Engineer: The binder covers a surface of helices and neighboring loops on DNA-directed RNA polymerase III subunit RPC9, from Mesangiospermae. The target sequence is: MKIKNANDGAMTNFEVLSFLQSRGASKEVAATVAPSEYKVFQYLVDTAANKQTKESVSDLLGKVKKYDLAKAEVLNIINLSPTLPVGIYTIVEKCDARLGEDGAQELADIVAEVSPPPEQPRSEEGLPQANDV

The starting design, a 92-residue minibinder, is: DILETFERYDRLGRPFQLIVQKLKSGNTLVELNPTEINEDGGLVTYEPVAALAIDPEPGAPTNVDEARREVEASRRELFAGVSTYRREPPRR

Modelled complex:
């Protein structure tokens, strides 16, 4: 499993989490993976990877392709899933010069479009959720 | 040991990210990379301070020297064109 670029071996956090789950890791059970592998799972389950799907990651990749971002920048956008322009500025070098004044907002809007909604719309007592970079 | 490094970074509240690469051997290499936000607000990623190799299945062949070269090449390609990767680890 790897990022949808033809020659790199880099994996998204989503792919790693999915791999460990297929090996039997869950919040309740660690028995089917080594202790260090379970620690990686515990880290990833609290990231955006736990809310992603194969479809949402693929959709995001397709939509950011036109921005000619570096591979590390694309990976960080997927893994961190910033939904605000400040998160994009953090990840993309020279963002204004490369993408124009509107580019950070456009990228943030794309991430928000493919991402699940924030935990704020609730009919129950609040469950806080980290969803910004 | 990646477990010990994880606990140290968690306990001290030090920021890091995982960078994961699939090797030709079939192994999955997980690296723990310290990070920081620089004065311009950009994310800086440092060289890994710990690593874990996860076998895809029992009996997968592993060539240590080939794996090391593959990881360095893959990391170089991943960060090609960016200036926010630092070769020196953030020690101390």
């Amino acid at each position: 499993m790897k990022i949808k670029n033809a020659n790199d071996g880099a994996m998204t956090n989503f792919e790693v989490l999915s791999f460990l789950q297929s090996r039997g890791a869950s919040k309740e059970v660690a028995a089917t993976v080594a202790p260090s592998e379970y620690k990686v799972f515990q880290y990833l389950v609290d990231t955006a990877a736990n809310k992603q799907t194969k479809e949402s990651v693929s959709d995001l990749l397709g939509k950011v392709k036109k921005y000619d971002l570096a591979k590390a920048e694309v990976l960080n956008i997927i893994n961190l899933s910033p939904t605000l322009p400040v998160g994009i500025y953090t990840i993309v070098e020279k963002c204004d010069a490369r993408l124009g004044e509107d580019g950070a907002q456009e990228l943030a809007d794309i991430v928000a479009e493919v991402s699940p909604p924030p935990e704020q719309p609730r009919s129950e007592e609040g469950l806080p959720q980290a969803n910004d970079v | 040991d990646i477990l010990e490094t994880f606990e140290r970074y968690d306990r001290l509240g030090r920021p890091f990210q995982l960078i994961v690469q699939k090797l030709k051997s079939g192994n999955t290499l997980v690296e723990l990379n310290p990070t920081e936000i620089n004065e311009d607000g950009g994310l800086v990623t440092y060289e890994p301070v710990a690593a874990l190799a996860i076998d895809p299945e029992p009996g997968a062949p592993t060539n240590v020297d080939e794996a090391r070269r593959e990881v360095e090449a893959s990391r170089r390609e991943l960060f090609a064109g960016v200036s926010t990767y630092r070769r020196e680890p953030p020690r101390r």

Analyst: Its first helix lies against target Lys39 and Tyr43, its first strand pairs with the target loop at Gly9 and Met11, and its second helix meets target Lys71 and Ala72. Every structure and binding effect here is computed, not measured.

Engineer: Which is predicted to bind more tightly, the start or a candidate with binder edits I2F and V20A?

Analyst: The candidate, so both edits carry forward. Binder Ile2 only grazes target Ser36, whereas Phe2 rests on target Val40. Binder Ala20 keeps the backbone hydrogen bond to target Met11 but loses target Val16. The new hydrophobic contact may outweigh that loss, though neither edit is isolated.

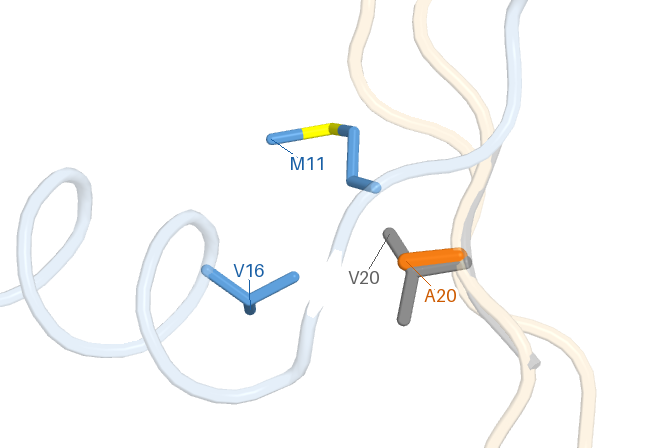
V20A beside target Met11 and Val16, with the old side chain gray, the new one orange and target residues blue. Dashes in these pictures mark polar contacts in a single prediction; the text counts only contacts that most of the models share.

Engineer: In the model, do L43Y and V82S tighten or loosen the complex?

Analyst: They loosen it. Binder Tyr43 keeps leucine's backbone bond to target Thr90 and adds packing against target Asn76, Leu80 and Thr90. Binder Ser82 loses valine's glancing contacts with target Ala70 and Glu73. These contacts don't readily explain the decline.

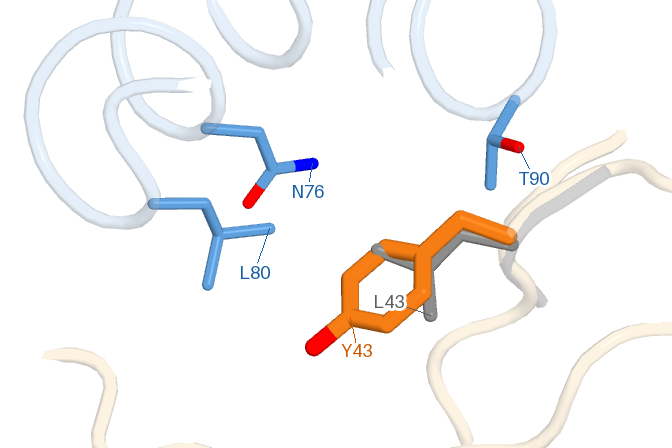
L43Y beside target Asn76, Leu80 and Thr90.

Engineer: Would L3V with L52V count as affinity-maturing?

Analyst: No, predicted affinity stays flat. The shorter binder Val3 and Val52 lose target Pro35 and Glu37 respectively, but both still meet target Ser36. New packing elsewhere may compensate.

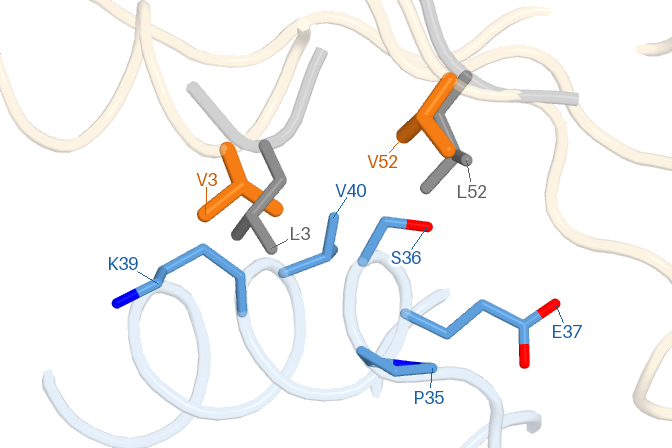
L3V and L52V beside target Pro35, Ser36, Glu37 and Lys39.

Engineer: How does a candidate with L3D and L78W compare with the best design so far?

Analyst: It is predicted to bind less tightly. Binder Asp3 trades packing against target Pro35 for a hydrogen bond to target Ser36. Binder Trp78 reaches target Ile3 but stops packing against target Ala72, although their backbone bond holds. The large ring may fit poorly, or aspartate may be costly to bury.

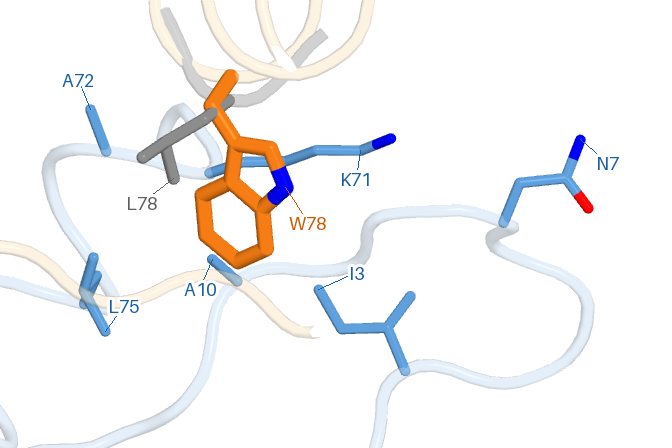
L78W beside target Ile3, Ala10, Lys71, Ala72 and Leu75.

Engineer: Do F2A and Q17F tighten or loosen the modelled complex?

Analyst: Neither. Binder Ala2 loses target Val40, while binder position 17 swaps a hydrogen bond to target Asn76 for packing against target Leu80. Either the effects cancel or both are small.

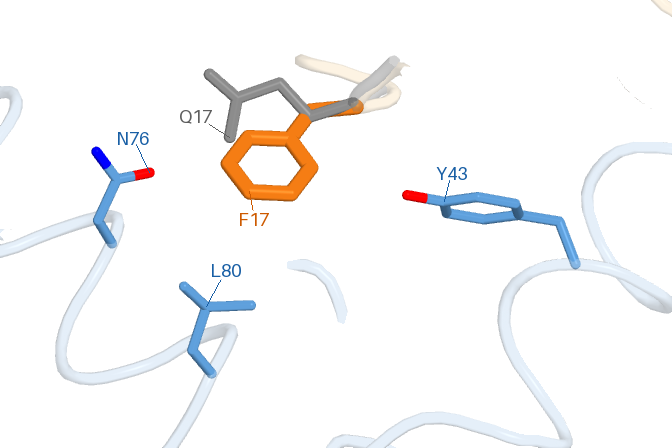
Q17F beside target Tyr43, Asn76 and Leu80.

Engineer: Would L12Q and T28V mature affinity?

Analyst: No, computed affinity stays level. Binder position 12 has no lasting target contact either way. On the second strand, binder Val28 replaces a hydroxyl with a methyl, keeping target Met11 and adding target Phe19, without evident benefit.

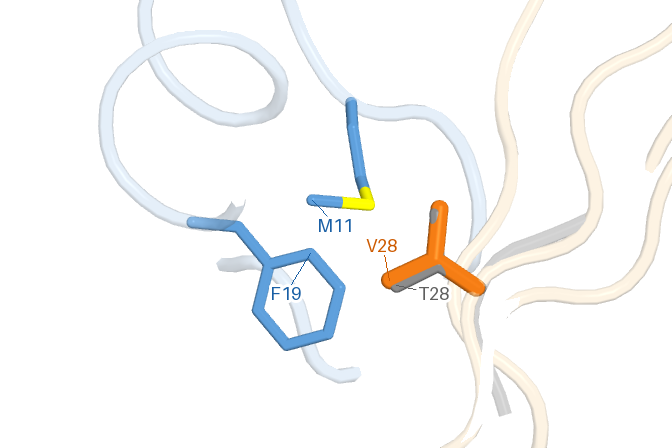
T28V beside target Met11 and Phe19.

Engineer: Which should bind more tightly, a candidate with F2L and E77W or the best design so far?

Analyst: The best design so far, by a wide predicted margin. Binder Leu2 only brushes target Val40. Binder Trp77 lies against target Ala6 and Lys71 but forfeits glutamate's salt bridge to that lysine. Since an earlier candidate tolerates alanine at position 2, the lost charge pair seems the likelier cause.

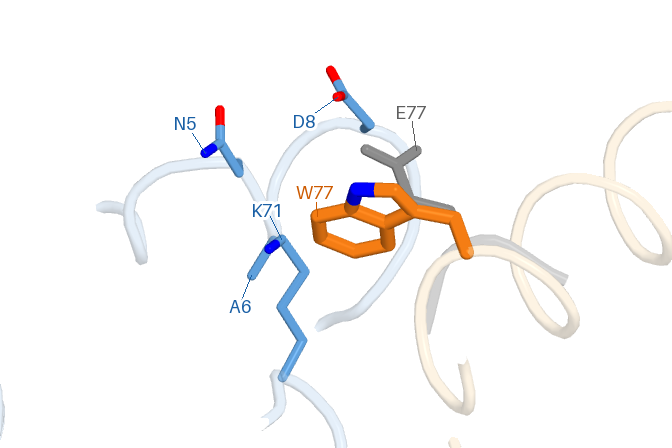
E77W beside target Ala6, Asp8 and Lys71.

Engineer: Is the modelled complex tighter or looser with G41N and E77N?

Analyst: Looser. Binder Asn77 offers target Lys71 a neutral hydrogen bond in place of the salt bridge. Binder positions 41 and 43 also lose their backbone bonds to target Thr90. Either loss could matter.

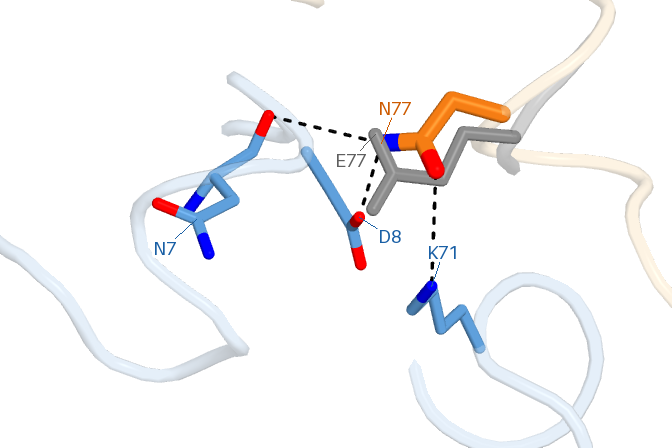
E77N beside target Asn7, Asp8 and Lys71.

Engineer: Would K22Q with L78Y be affinity-maturing?

Analyst: No, the pair erodes predicted affinity. Binder Gln22 preserves lysine's contacts with target Gly9 and Met11. Binder Tyr78 keeps leucine's packing partners but loses the backbone bond to target Ala72, suggesting that the ring displaces the helix backbone.

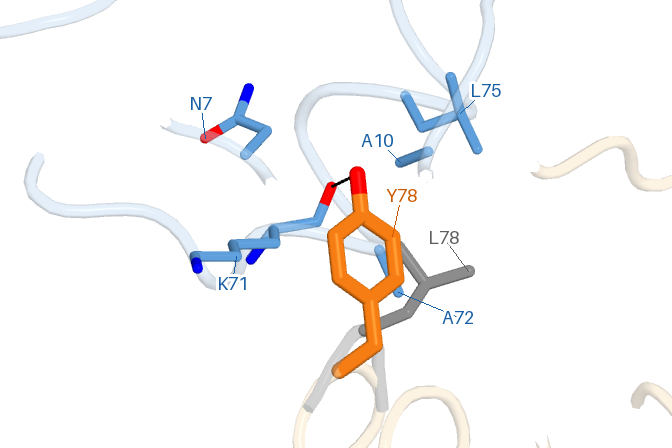
L78Y beside target Ala10, Lys71, Ala72 and Leu75.

Engineer: Compare D10L plus K22E with the best design so far. Which binds more tightly?

Analyst: Neither; the predictions look equivalent. Binder Leu10 gives up the salt bridge to target Lys39 and leans on target Tyr43, while binder Glu22 gains a bridge to target Lys2. One charge pair may offset the other.

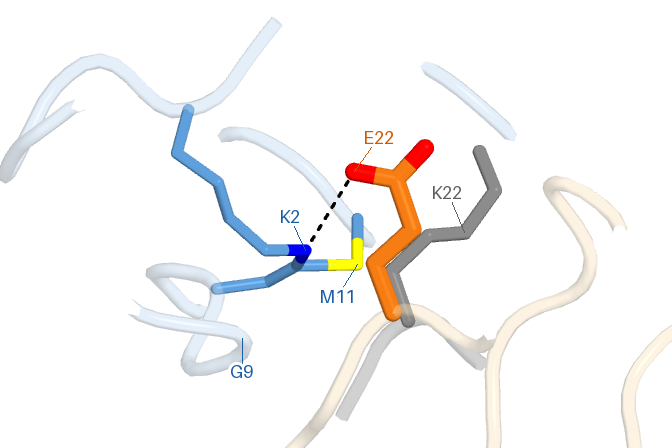
K22E beside target Lys2, Gly9 and Met11.

Engineer: In the model, do D10E and D55P tighten or loosen the complex?

Analyst: They tighten it, and both carry forward. Binder Glu10 retains the bridge to target Lys39, and binder Pro55 retains the backbone hydrogen bond to target Arg23. The contacts don't explain the gain. Proline might stiffen its loop, or the longer glutamate might reach the lysine more comfortably.

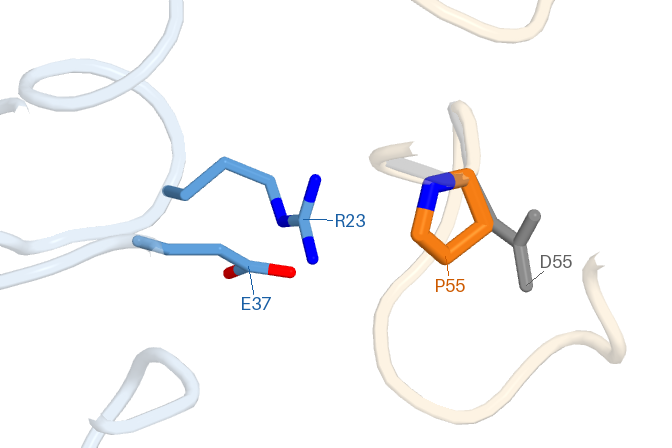
D55P beside target Arg23 and Glu37.

Engineer: Would F6D and L78Y mature affinity?

Analyst: No, predicted affinity drops sharply. Binder Phe6 nestles against target Lys39, Val40 and Tyr43, whereas Asp6 holds none of them, and the bridge from binder Glu10 disappears. Binder Tyr78 loses target Lys71 and the backbone bond to target Ala72. The fall exceeds that of the other L78Y candidate, suggesting that removing the aromatic ring adds damage.

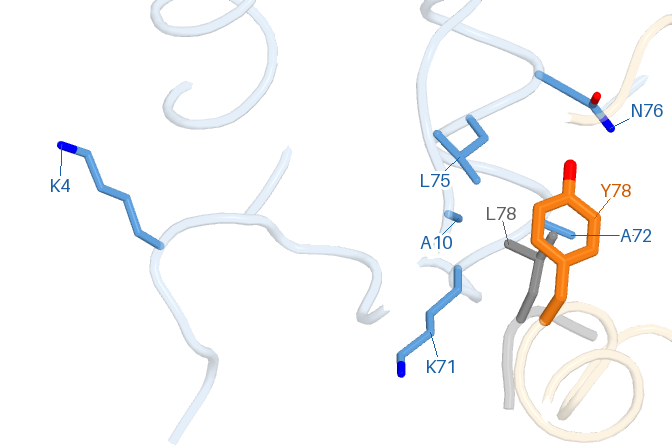
L78Y beside target Ala10, Lys71, Ala72 and Leu75.

Engineer: Which is expected to bind more tightly, the best design so far or a candidate with Q21F and T28V?

Analyst: The candidate, so both edits are kept. Binder Phe21 covers target Gly9 as well as Ala10, and binder Val28 again adds target Phe19. A flat ring plausibly suits the small residues of that loop. The level result for T28V with L12Q points toward Phe21, but the two edits may cooperate.

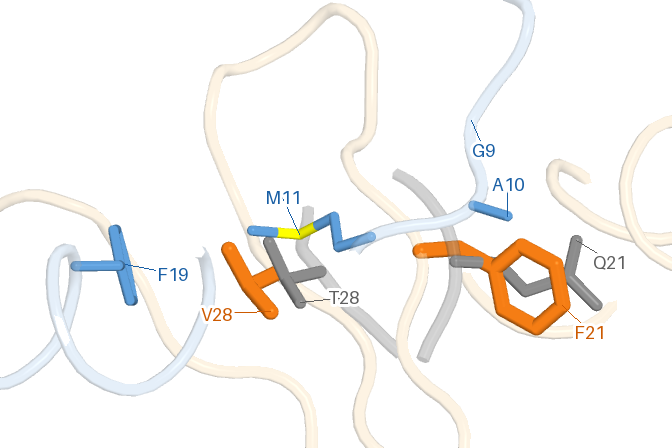
Q21F and T28V beside target Gly9, Ala10, Met11 and Phe19.

Engineer: Do K22R and E57N tighten or loosen the complex?

Analyst: Neither, in the model. Binder Arg22 keeps the backbone bond to target Gly9 and packing against target Met11, as glutamine and glutamate do. Binder position 57 only skims target Arg23 before and after.

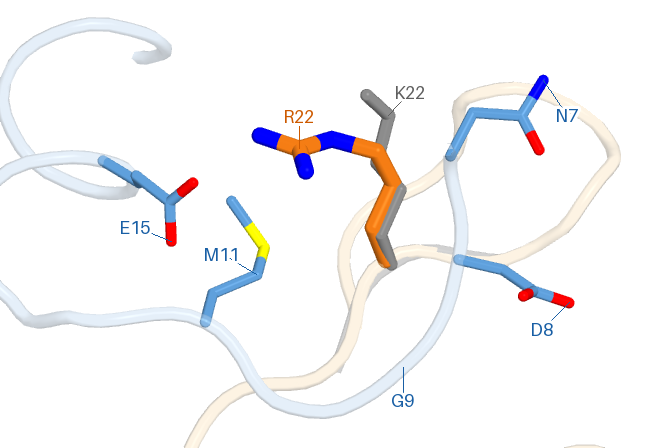
K22R beside target Asp8, Gly9 and Met11.

Engineer: Would L3Y with G41Q count as affinity-maturing?

Analyst: No, predicted affinity holds steady. Binder Tyr3 meets target Pro35, Ser36 and Lys39 just as leucine does. Binder Gln41 loses glycine's backbone bond to target Thr90. That bond may be dispensable, or a new bridge from binder Glu7 to target Lys39 may compensate.

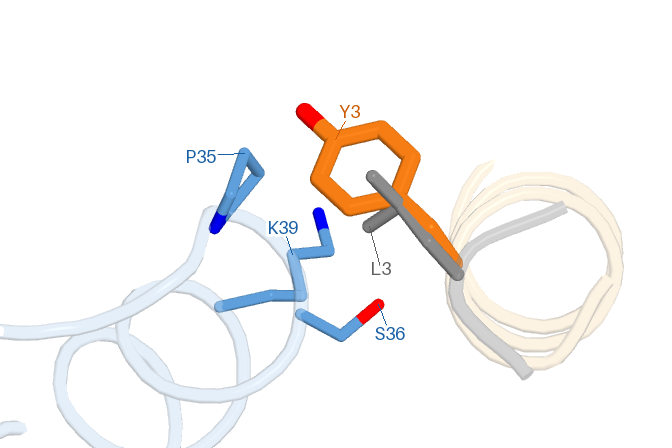
L3Y beside target Pro35, Ser36 and Lys39.

Engineer: Set G42R plus E77D against the best design so far. Which binds more tightly?

Analyst: They are predicted to be about equal. Binder Arg42 hydrogen-bonds to the backbone of target Tyr89 and touches target Glu93, where glycine only grazes target Thr90. Binder Asp77 sits near the like charge of target Asp8 but keeps the bridge to target Lys71, consistent with an acid mattering here.

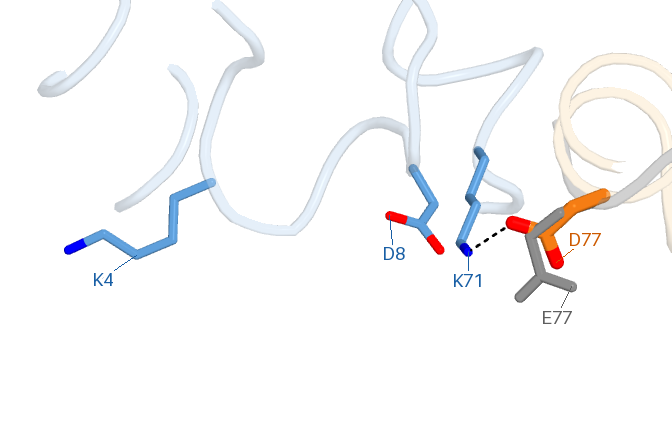
E77D beside target Lys4, Asp8 and Lys71.

Engineer: Is the modelled complex tighter or looser with F21W and E72R?

Analyst: It is essentially unchanged. Binder Trp21 covers the same target Gly9 and Ala10, so the larger ring finds no new partner. Binder position 72 makes no stable target contact with either charge.

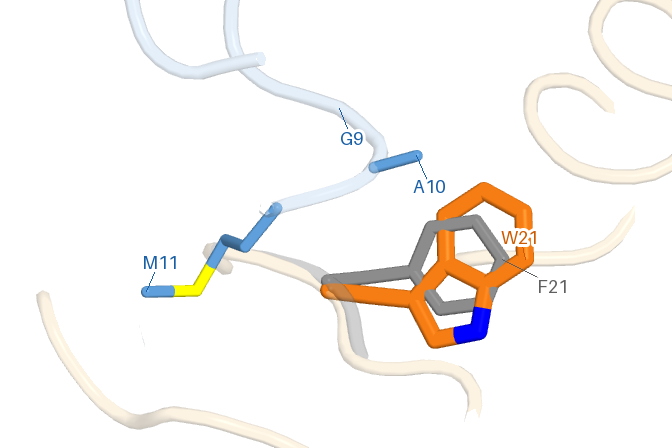
F21W beside target Gly9, Ala10 and Met11.

Engineer: Would A20S and G42A mature affinity?

Analyst: No, computed affinity stays flat. Binder Ser20 keeps the bond to target Met11, which uses only backbone atoms, and binder Ala42, like glycine, scarcely reaches target Thr90.

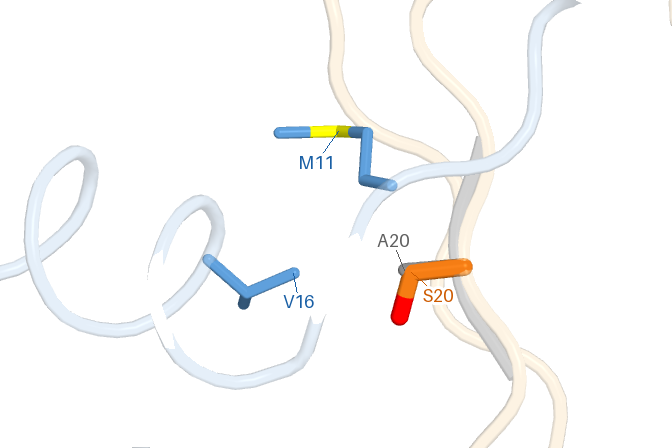
A20S beside target Met11 and Val16.

Engineer: Which design ranks highest overall?

Analyst: The one carrying I2F, D10E, V20A, Q21F, T28V and D55P. It is predicted to bind far better than the start, with a confidently modelled interface. Its sequence is: DFLETFERYERLGRPFQLIAFKLKSGNVLVELNPTEINEDGGLVTYEPVAALAIPPEPGAPTNVDEARREVEASRRELFAGVSTYRREPPRR

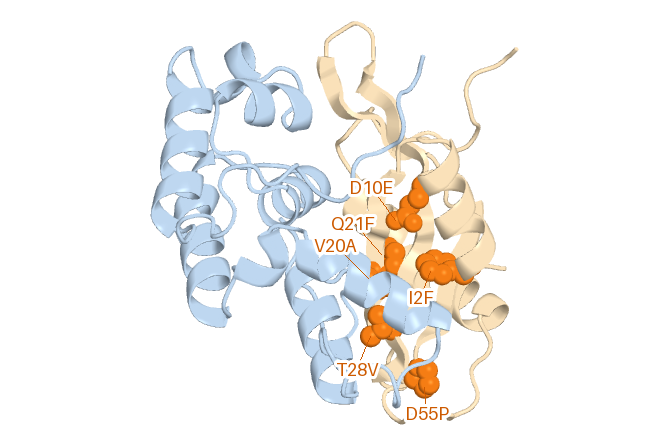
The final complex, with the target pale blue, the binder pale orange and side chains that differ from the start as orange spheres.

Engineer: What does this target want from a binder?

Analyst: The edits come in pairs, so individual preferences are inferences. On the binder's second helix, the predictions favor an acid at position 77 for target Lys71, and Leu78, which both packs against and bonds to target Ala72. On its first helix, they favor aromatic Phe6 against target Lys39 and Tyr43, with Glu10 pairing with that lysine.

Along the strands, they favor backbone pairing with target Gly9, Met11 and Thr90, a small side chain at binder position 20, an aromatic at 21 and valine at 28. Proline suits binder loop position 55, while binder positions 3 and 22 accept several side chains. The predictions argue against bulky rings at binder position 78, removing the charge at 77, putting aspartate at 6, and combining L43Y with V82S.